# Mutations at the interface of a nanobody and a Paracoccus DUF1127 protein

The starting design is a 119-residue nanobody that sits across the helices and a connecting loop of a DUF1127 domain-containing protein from Paracoccus.

Target sequence: MTLTATNIERRNDNGLVAKLIGSINAYILGRRVAKRTTEELNALRDRDLADLGISRLDIARLAAEARKAAVAKHLAA

Starting design: QVQLVESGGGLVQAGGSLRLSCAASGSISIVLLRGWYRQAPGKQRELVATINIGGGLKYADSVKGRFTISRDNAKNTVYLQMNSLKPEDTAVYYCRHLVLGYDGLSDYWGQGTQVTVSS

Structure prediction before any mutation:
């Protein structure tokens, strides 16, 4: 998703527009992190997951935790 | 991004002990695995000891009973206590962290610390 600088400038530069852009970017980042985490962990063999101390049942939870951490770090920057 | 700094290597006589430390710094998120690996001259890097997110331990057969991995989460530090050292333990020891971050799984390695065991 792309917002252009021209559109932002025409609507008056204010904190509300910056907040909306930041929220959209955080949402997109979070979805990408969760998807990549799920894909990479599911691609591991069962024994590789066992060596990490996790099962396939843990993957959704870990993806959610990774999403939350990435969003929080992004918004704090 | 995570940076790993090893310390505690050096020269020691056979039968002696060393304690390696690996301090992690930077953006620390979920760490799935922490470990120590070593590479002797002319050999491939091999696993020495790992501790996983659940606290599960794994050791190379050649070090079982002599080496102990542990961690201090408050200090973001992982340790390798090496007892009853043998000349065959001579190698560069590397700290590894497998981290779940922005780009999925990321492997971080330290620069390595030399351990030399004289006979």

Numbering is sequential along each chain, with no antibody scheme applied. CDR1 meets the target helix bearing Glu65, Ala66 and Lys73, while CDR2 meets the target loop at Asp51 and Leu52. CDR3 runs along the helix from target Leu29 to Leu41.

All structures and binding changes here are computed predictions, not measurements. Each step mutates the best binder so far, called the reference.

## 1. Ser106→Thr

Ser106 in CDR3 has no stable contact with the target. Once Ser106→Thr is introduced, the nanobody is predicted to bind more tightly, and it becomes the reference. Threonine makes no stable contact either, so the contacts do not explain the gain.

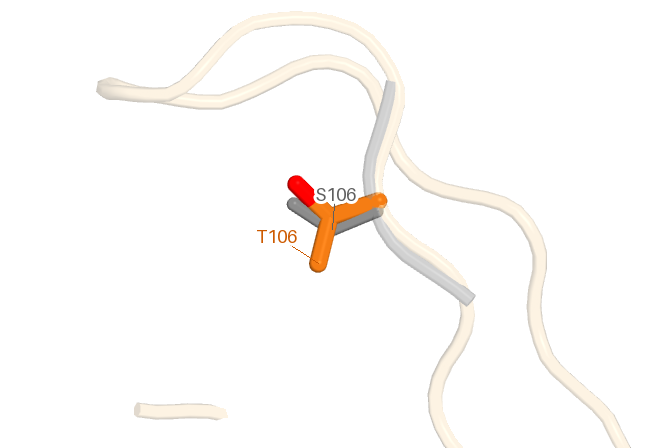
Ser106→Thr, with the old side chain gray and the new one orange; target residues, blue elsewhere, are too distant to be drawn. Dashes in these pictures mark polar contacts in a single prediction; the text goes by what most predictions agree on, which may be fewer bonds.

## 2. Asp103→Pro

Asp103 in CDR3 forms a salt bridge with target Arg36. The Asp103→Pro variant shows poorer predicted binding and is dropped. Proline's backbone hydrogen-bonds to Arg36, and binder Tyr102 gains contact with target Val33. The lost charge pair or proline's rigidity may outweigh these additions.

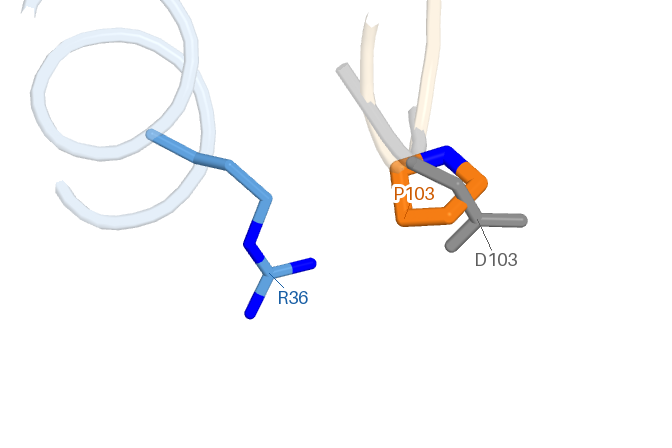
Asp103→Pro beside target Arg36.

## 3. Gly54→Arg

Gly54→Arg adds a long, charged side chain at a CDR2 position with no lasting target contact. Predicted binding holds, and the reference stays. Arginine rests against target Gly53, apparently too small a contact to matter.

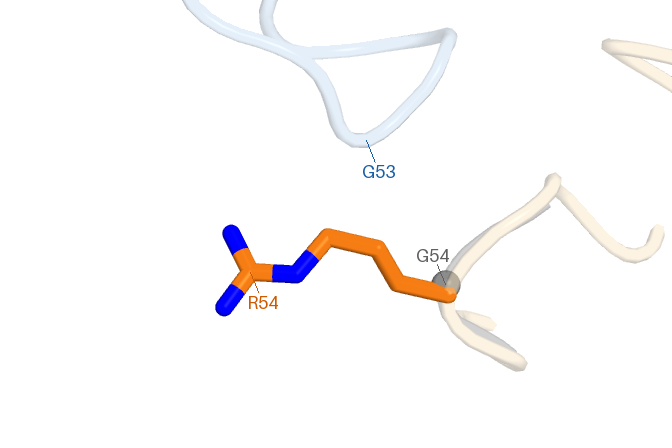
Gly54→Arg beside target Gly53.

## 4. Gly104→Ala

Gly104 in CDR3 grazes target Arg36 and Glu40. If Gly104→Ala goes ahead, the reference is predicted to remain the better binder, so glycine stays. Alanine presses against both residues, and its methyl group may crowd the helix or restrict the loop in this reference.

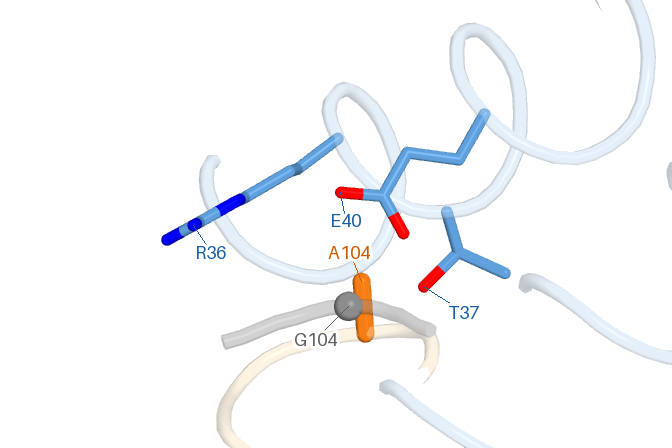
Gly104→Ala with target Arg36, Thr37 and Glu40.

## 5. Lys58→Glu

Lys58 in CDR2 forms a salt bridge with target Asp51. Once Lys58→Glu is introduced, the nanobody becomes a weaker binder in the model, and lysine is retained. Glutamate finds no stable partner, probably because its negative charge cannot pair with the aspartate.

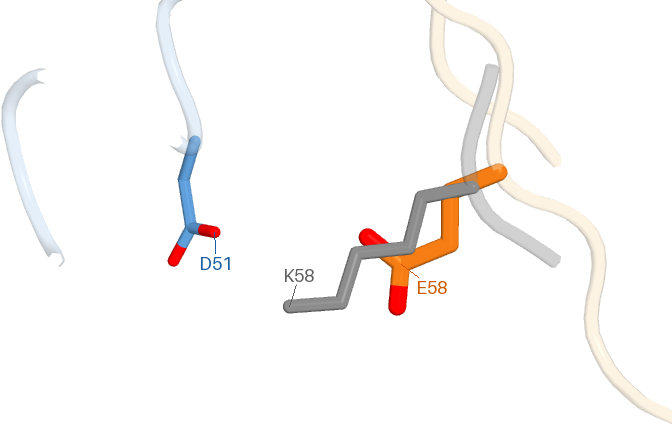
Lys58→Glu beside target Asp51.

## 6. Ile53→Gln

Ile53 in CDR2 lightly contacts target Leu52, Gly53 and Ile54. The Ile53→Gln variant shows poorer computed binding and is set aside. Glutamine still skims Leu52 and Ile54, but its polar amide probably suits these hydrophobic neighbors less well.

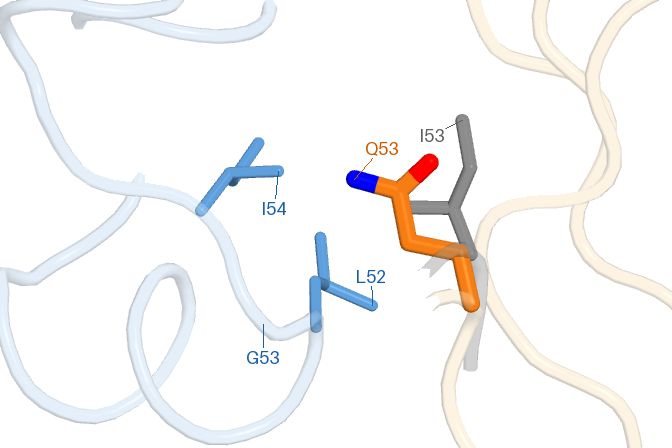
Ile53→Gln with target Leu52, Gly53 and Ile54.

## 7. Leu100→Ile

Leu100→Ile alters a CDR3 residue that lies against target Thr37 and Leu41 in the reference. Predicted binding improves, and the mutation is carried forward. Isoleucine keeps only the Thr37 contact, so added contact is not the explanation. Branching nearer the backbone may fit the space better or steady the loop.

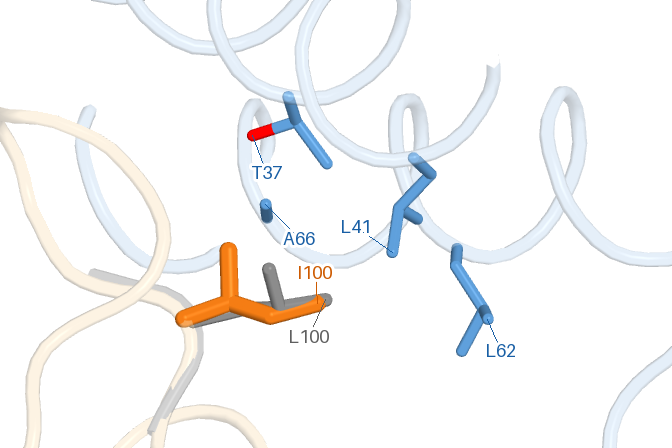
Leu100→Ile among target Thr37, Leu41, Leu62 and Ala66.

## 8. Leu105→Ile

Leu105 in CDR3 contacts target Leu41 and hydrogen-bonds through its backbone to target Glu40. With Leu105→Ile, the reference is matched in predicted binding and stays in place. Isoleucine keeps both interactions and adds packing against Glu40. The bridge from binder Lys58 to target Asp51 is lost, possibly offsetting that gain.

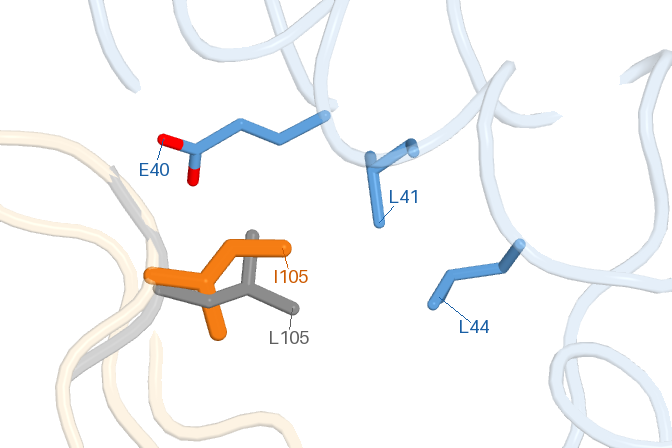
Leu105→Ile with target Glu40, Leu41 and Leu44.

## 9. Gly54→Arg

In the current reference, binder Gly54 brushes target Leu52 and Gly53. Once Gly54→Arg is introduced, modelled binding is neither tighter nor weaker, and glycine stays. Arginine lies against Gly53, hydrogen-bonds to its backbone and forms a salt bridge with target Asp58. Repulsion from nearby target Arg61, and lost packing between binder Ser27 and target Lys73, may cancel the benefit.

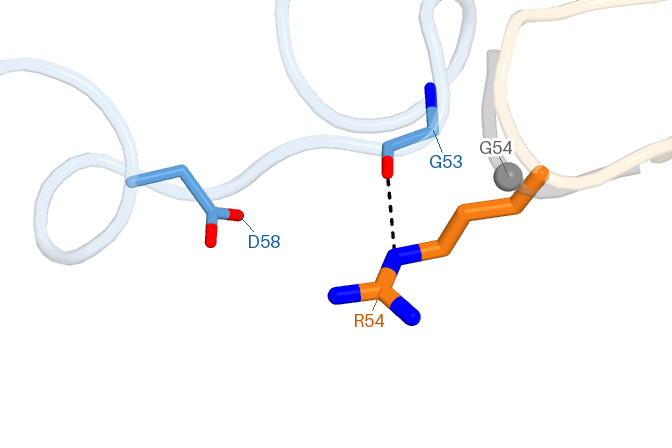
Gly54→Arg with target Gly53 and Asp58.

## 10. Ser29→Leu + Asp103→Pro

Ser29 in CDR1 just reaches target Ala69, while binder Asp103 pairs with target Arg36. The Ser29→Leu + Asp103→Pro variant shows essentially unchanged predicted binding and is not kept.

Leucine settles among target Val33, Ala66, Ala69, Ala70 and Lys73, and proline trades the salt bridge for a backbone hydrogen bond. Binder Ser27 releases target Lys73, and binder Leu105 moves from target Leu41 to Leu44. Since proline alone is unfavorable in step 2, leucine may be compensating for it.

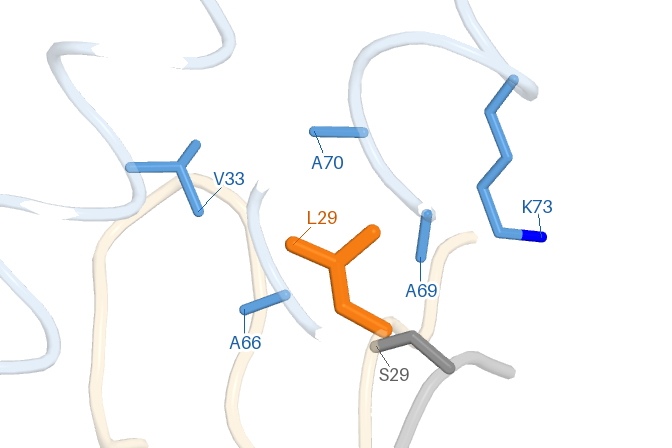
Ser29→Leu among target Val33, Ala66, Ala69, Ala70 and Lys73.

## 11. Ser29→Leu + Leu105→Ile

Ser29→Leu + Leu105→Ile replaces the serine near target Ala69 and the leucine that meets target Glu40 and Leu41. Predicted binding improves, and both mutations enter the reference.

Binder Leu29 occupies the same patch as in step 10, again with Ser27 losing target Lys73. Ile105 keeps the leucine's interactions and adds packing against Glu40. Because Ile105 alone is neutral in step 8, hydrophobic burial of Leu29 between the helices probably contributes, although the two mutations may depend on each other.

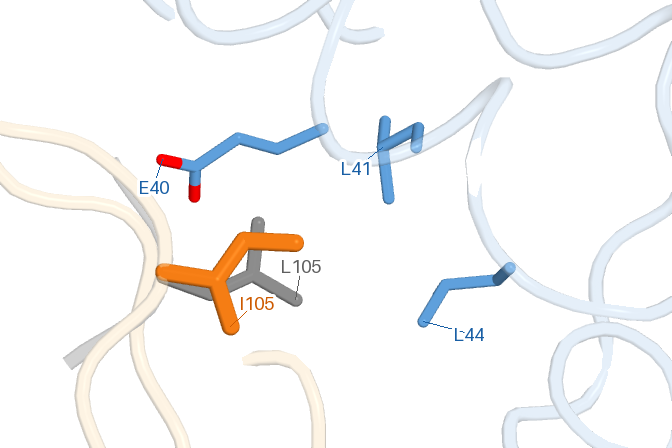
Leu105→Ile beside target Glu40, Leu41 and Leu44.

## 12. Ile28→Arg + Leu32→Asn

In CDR1, Ile28 grazes target Lys73 and Leu32 rests on target Leu52. If Ile28→Arg + Leu32→Asn goes ahead, the reference is predicted to be by far the better binder, so neither is kept.

The pose shifts, with the Arg28 backbone hydrogen-bonding to Lys73 and Asn32 only skimming target Thr37 and Ala66. Binder Leu29 loses target Val33, Ala66 and Ala69, while binder Ile30 gains target Ala69, Ala70 and Lys73. Disrupted hydrophobic packing is a likely cause, but the two mutations cannot be separated.

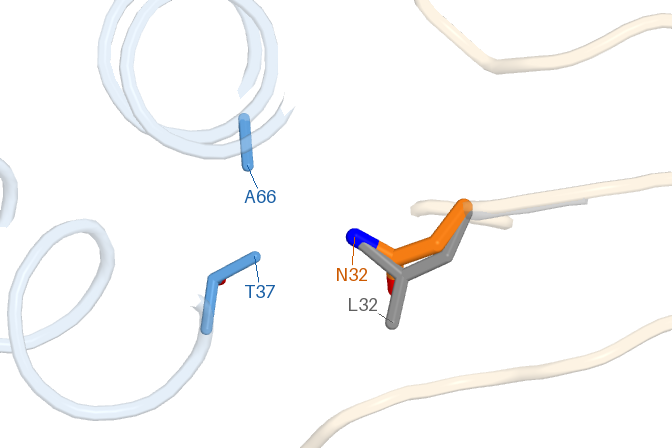
Leu32→Asn with target Thr37 and Ala66, the old binder overlaid on the new pose.

## 13. Gly104→Ala

Binder Gly104 still lies at the edge of target Arg36 and Glu40. Once Gly104→Ala is introduced, the nanobody is predicted to be neither tighter nor weaker, and the reference stands. Alanine now only brushes Glu40, and binder Leu98 gains contact with target Leu52. The penalty in step 4 therefore seems to depend on the surrounding residues.

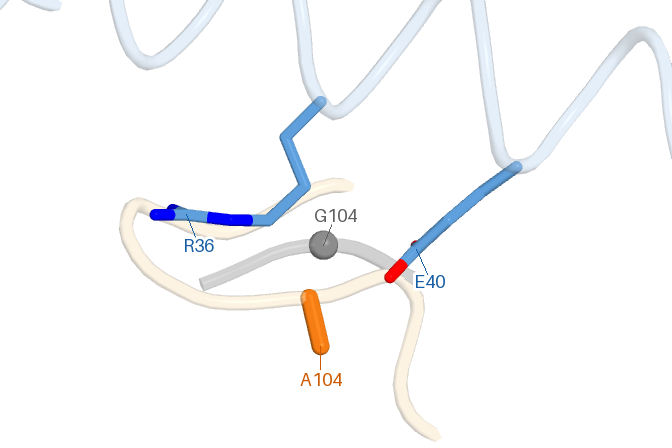
Gly104→Ala with target Arg36 and Glu40.

## 14. Tyr102→Lys + Asp103→Tyr

Tyr102 in CDR3 lies against target Leu29 and Ala70, while its neighbor Asp103 now has only marginal contact with target Arg36 and Glu40. The Tyr102→Lys + Asp103→Tyr variant shows poorer predicted binding and is dropped. The pose shifts, Lys102 finds no stable partner, and Tyr103 remains as peripheral as the aspartate. Lost aromatic packing at 102 is a plausible cause, though this step does not isolate it.

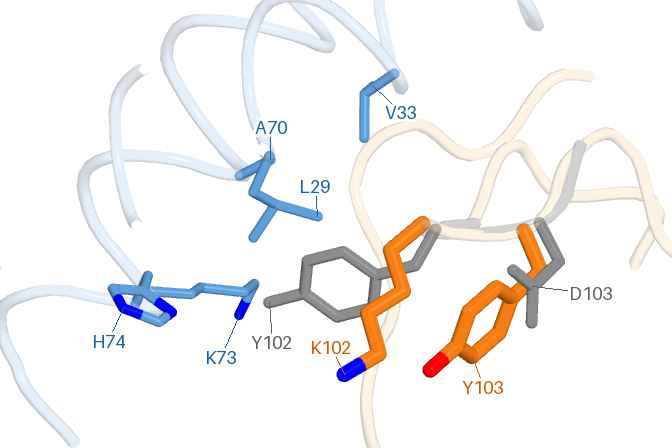
Tyr102→Lys + Asp103→Tyr with target Leu29, Val33, Ala70, Lys73 and His74.

## 15. Asp103→Ser

Asp103→Ser removes the binder charge that sits loosely beside target Arg36 and Glu40. Computed binding holds, and the reference is unchanged. The serine backbone hydrogen-bonds to Arg36, binder Leu98 gains target Leu52, and binder Leu29 loses target Ala66. The charge appears dispensable in this reference.

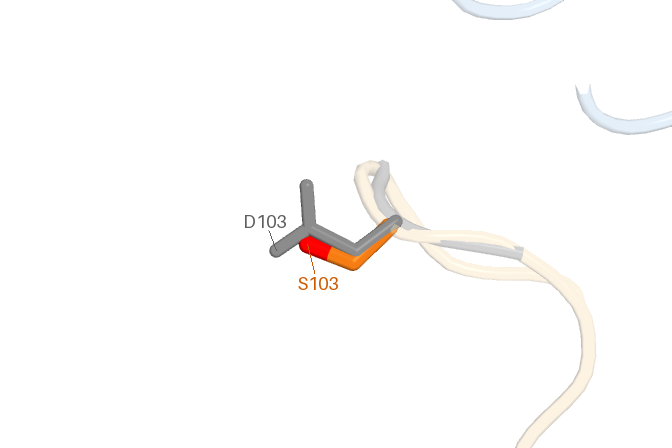
Asp103→Ser, with no target residue near enough to be drawn.

## 16. Leu29→Met + Ile105→Asn

Binder Leu29 fills the patch around target Val33 and Ala69, and binder Ile105 lies against target Glu40 and Leu41. Against Leu29→Met + Ile105→Asn, the reference remains the better predicted binder and is retained.

In a shifted pose, methionine reaches only the target's Leu29 and Lys73. Asparagine adds a hydrogen bond to Glu40 but loses Leu41. Binder Ile30 slides along the helix to target Ala69 and Ala70, and binder Leu32 gains target Thr37. A poorer hydrophobic fit at either mutated position could be responsible.

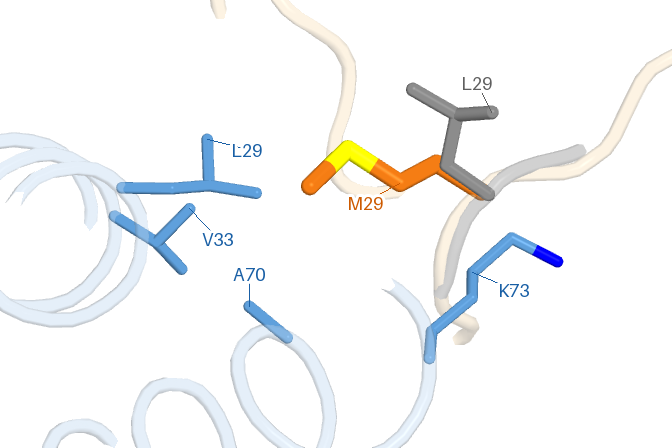
Leu29→Met with target Leu29, Val33, Ala70 and Lys73, the old binder overlaid on the new pose.

## 17. Ile100→Trp

Ile100 in CDR3 sits against target Thr37. Once Ile100→Trp is introduced, predicted binding becomes far weaker, and isoleucine stays. Tryptophan contacts target Val33, Arg36 and Thr37 and hydrogen-bonds to Thr37, but the nanobody adopts a different pose. The indole ring is probably too large for the original arrangement.

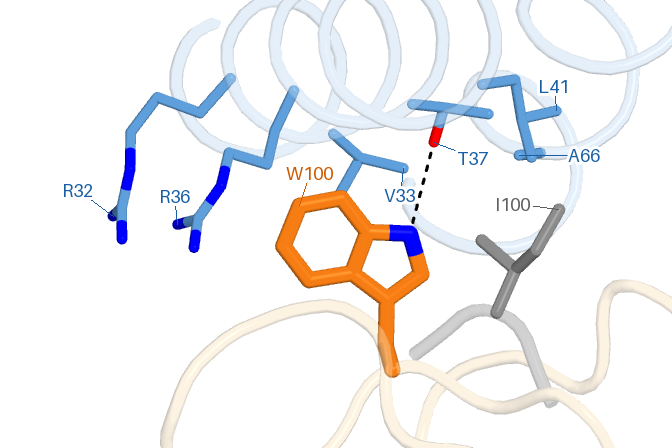
Ile100→Trp among target Arg32, Val33, Arg36, Thr37, Leu41 and Ala66.

## 18. Ile30→Val + Asp103→Thr

Ile30 in CDR1 contacts target Leu62, Glu65 and Ala66, and binder Asp103 skims target Arg36 and Glu40. The Ile30→Val + Asp103→Thr variant shows about the same predicted binding and is not adopted. The shorter valine loses Leu62, while the threonine backbone hydrogen-bonds to Arg36. Both changes may be minor, or they may offset each other.

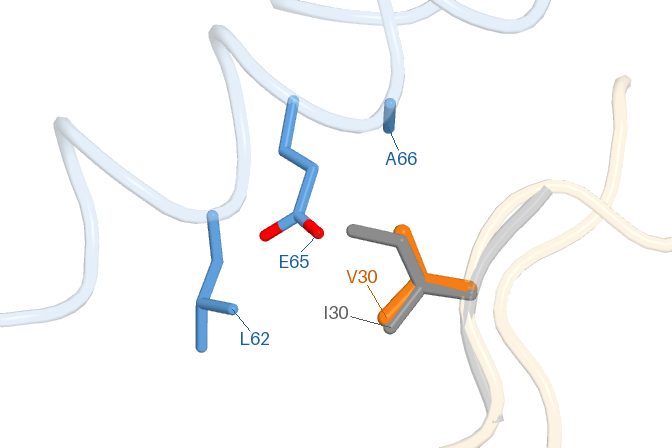
Ile30→Val with target Leu62, Glu65 and Ala66.

## 19. Asp103→Tyr

Asp103→Tyr places an aromatic ring where the binder's aspartate grazes target Arg36 and Glu40. Predicted binding holds, and the reference stays. Like serine and threonine, tyrosine hydrogen-bonds to Arg36 through its backbone. This tolerance points to Tyr102→Lys as the likely source of the loss in step 14.

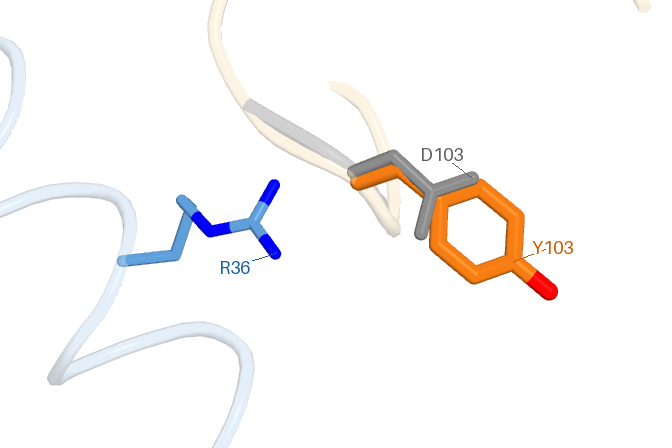
Asp103→Tyr beside target Arg36.

## The final design and what the target favors

The best design is the one from step 11, carrying Ser29→Leu + Leu100→Ile + Leu105→Ile + Ser106→Thr. It is predicted to bind far better than the starting design, and its interface is modelled with confidence.

Final design: QVQLVESGGGLVQAGGSLRLSCAASGSILIVLLRGWYRQAPGKQRELVATINIGGGLKYADSVKGRFTISRDNAKNTVYLQMNSLKPEDTAVYYCRHLVIGYDGITDYWGQGTQVTVSS

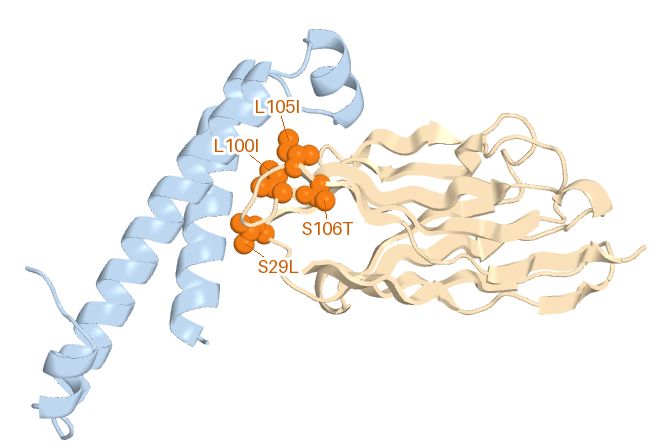
The whole final complex, with the target pale blue, the binder pale orange and the side chains that differ from the start as orange spheres.

The predictions favor medium-sized hydrophobic side chains against the target's helices. Binder Leu29 spans the patch formed by target Val33, Ala66, Ala69, Ala70 and Lys73, with binder Ile30 alongside. Position 100 favors isoleucine against target Thr37, and position 105 accepts leucine or isoleucine beside target Glu40 and Leu41. Binder Tyr102 supplies an aromatic surface for target Leu29 and Ala70.

At the target loop, the favored arrangement places hydrophobic binder residues 32 and 53 near target Leu52. Binder Asn52 hydrogen-bonds to the backbone of target Asp51, and binder Lys58 pairs with its charge. Threonine is preferred to serine at binder position 106 for reasons the contacts do not reveal. Position 54 tolerates arginine, and position 103 several uncharged residues, without predicted gain.

The predictions argue against tryptophan at binder position 100, a negative charge at 58, glutamine at 53, proline at 103 and probably lysine at 102. Alanine at 104 is neutral at best. Polar replacements at 32 and 105 are also suspect, although that evidence comes only from paired mutations. Overall, preserving the hydrophobic fit and the pose appears to matter more than adding hydrogen bonds.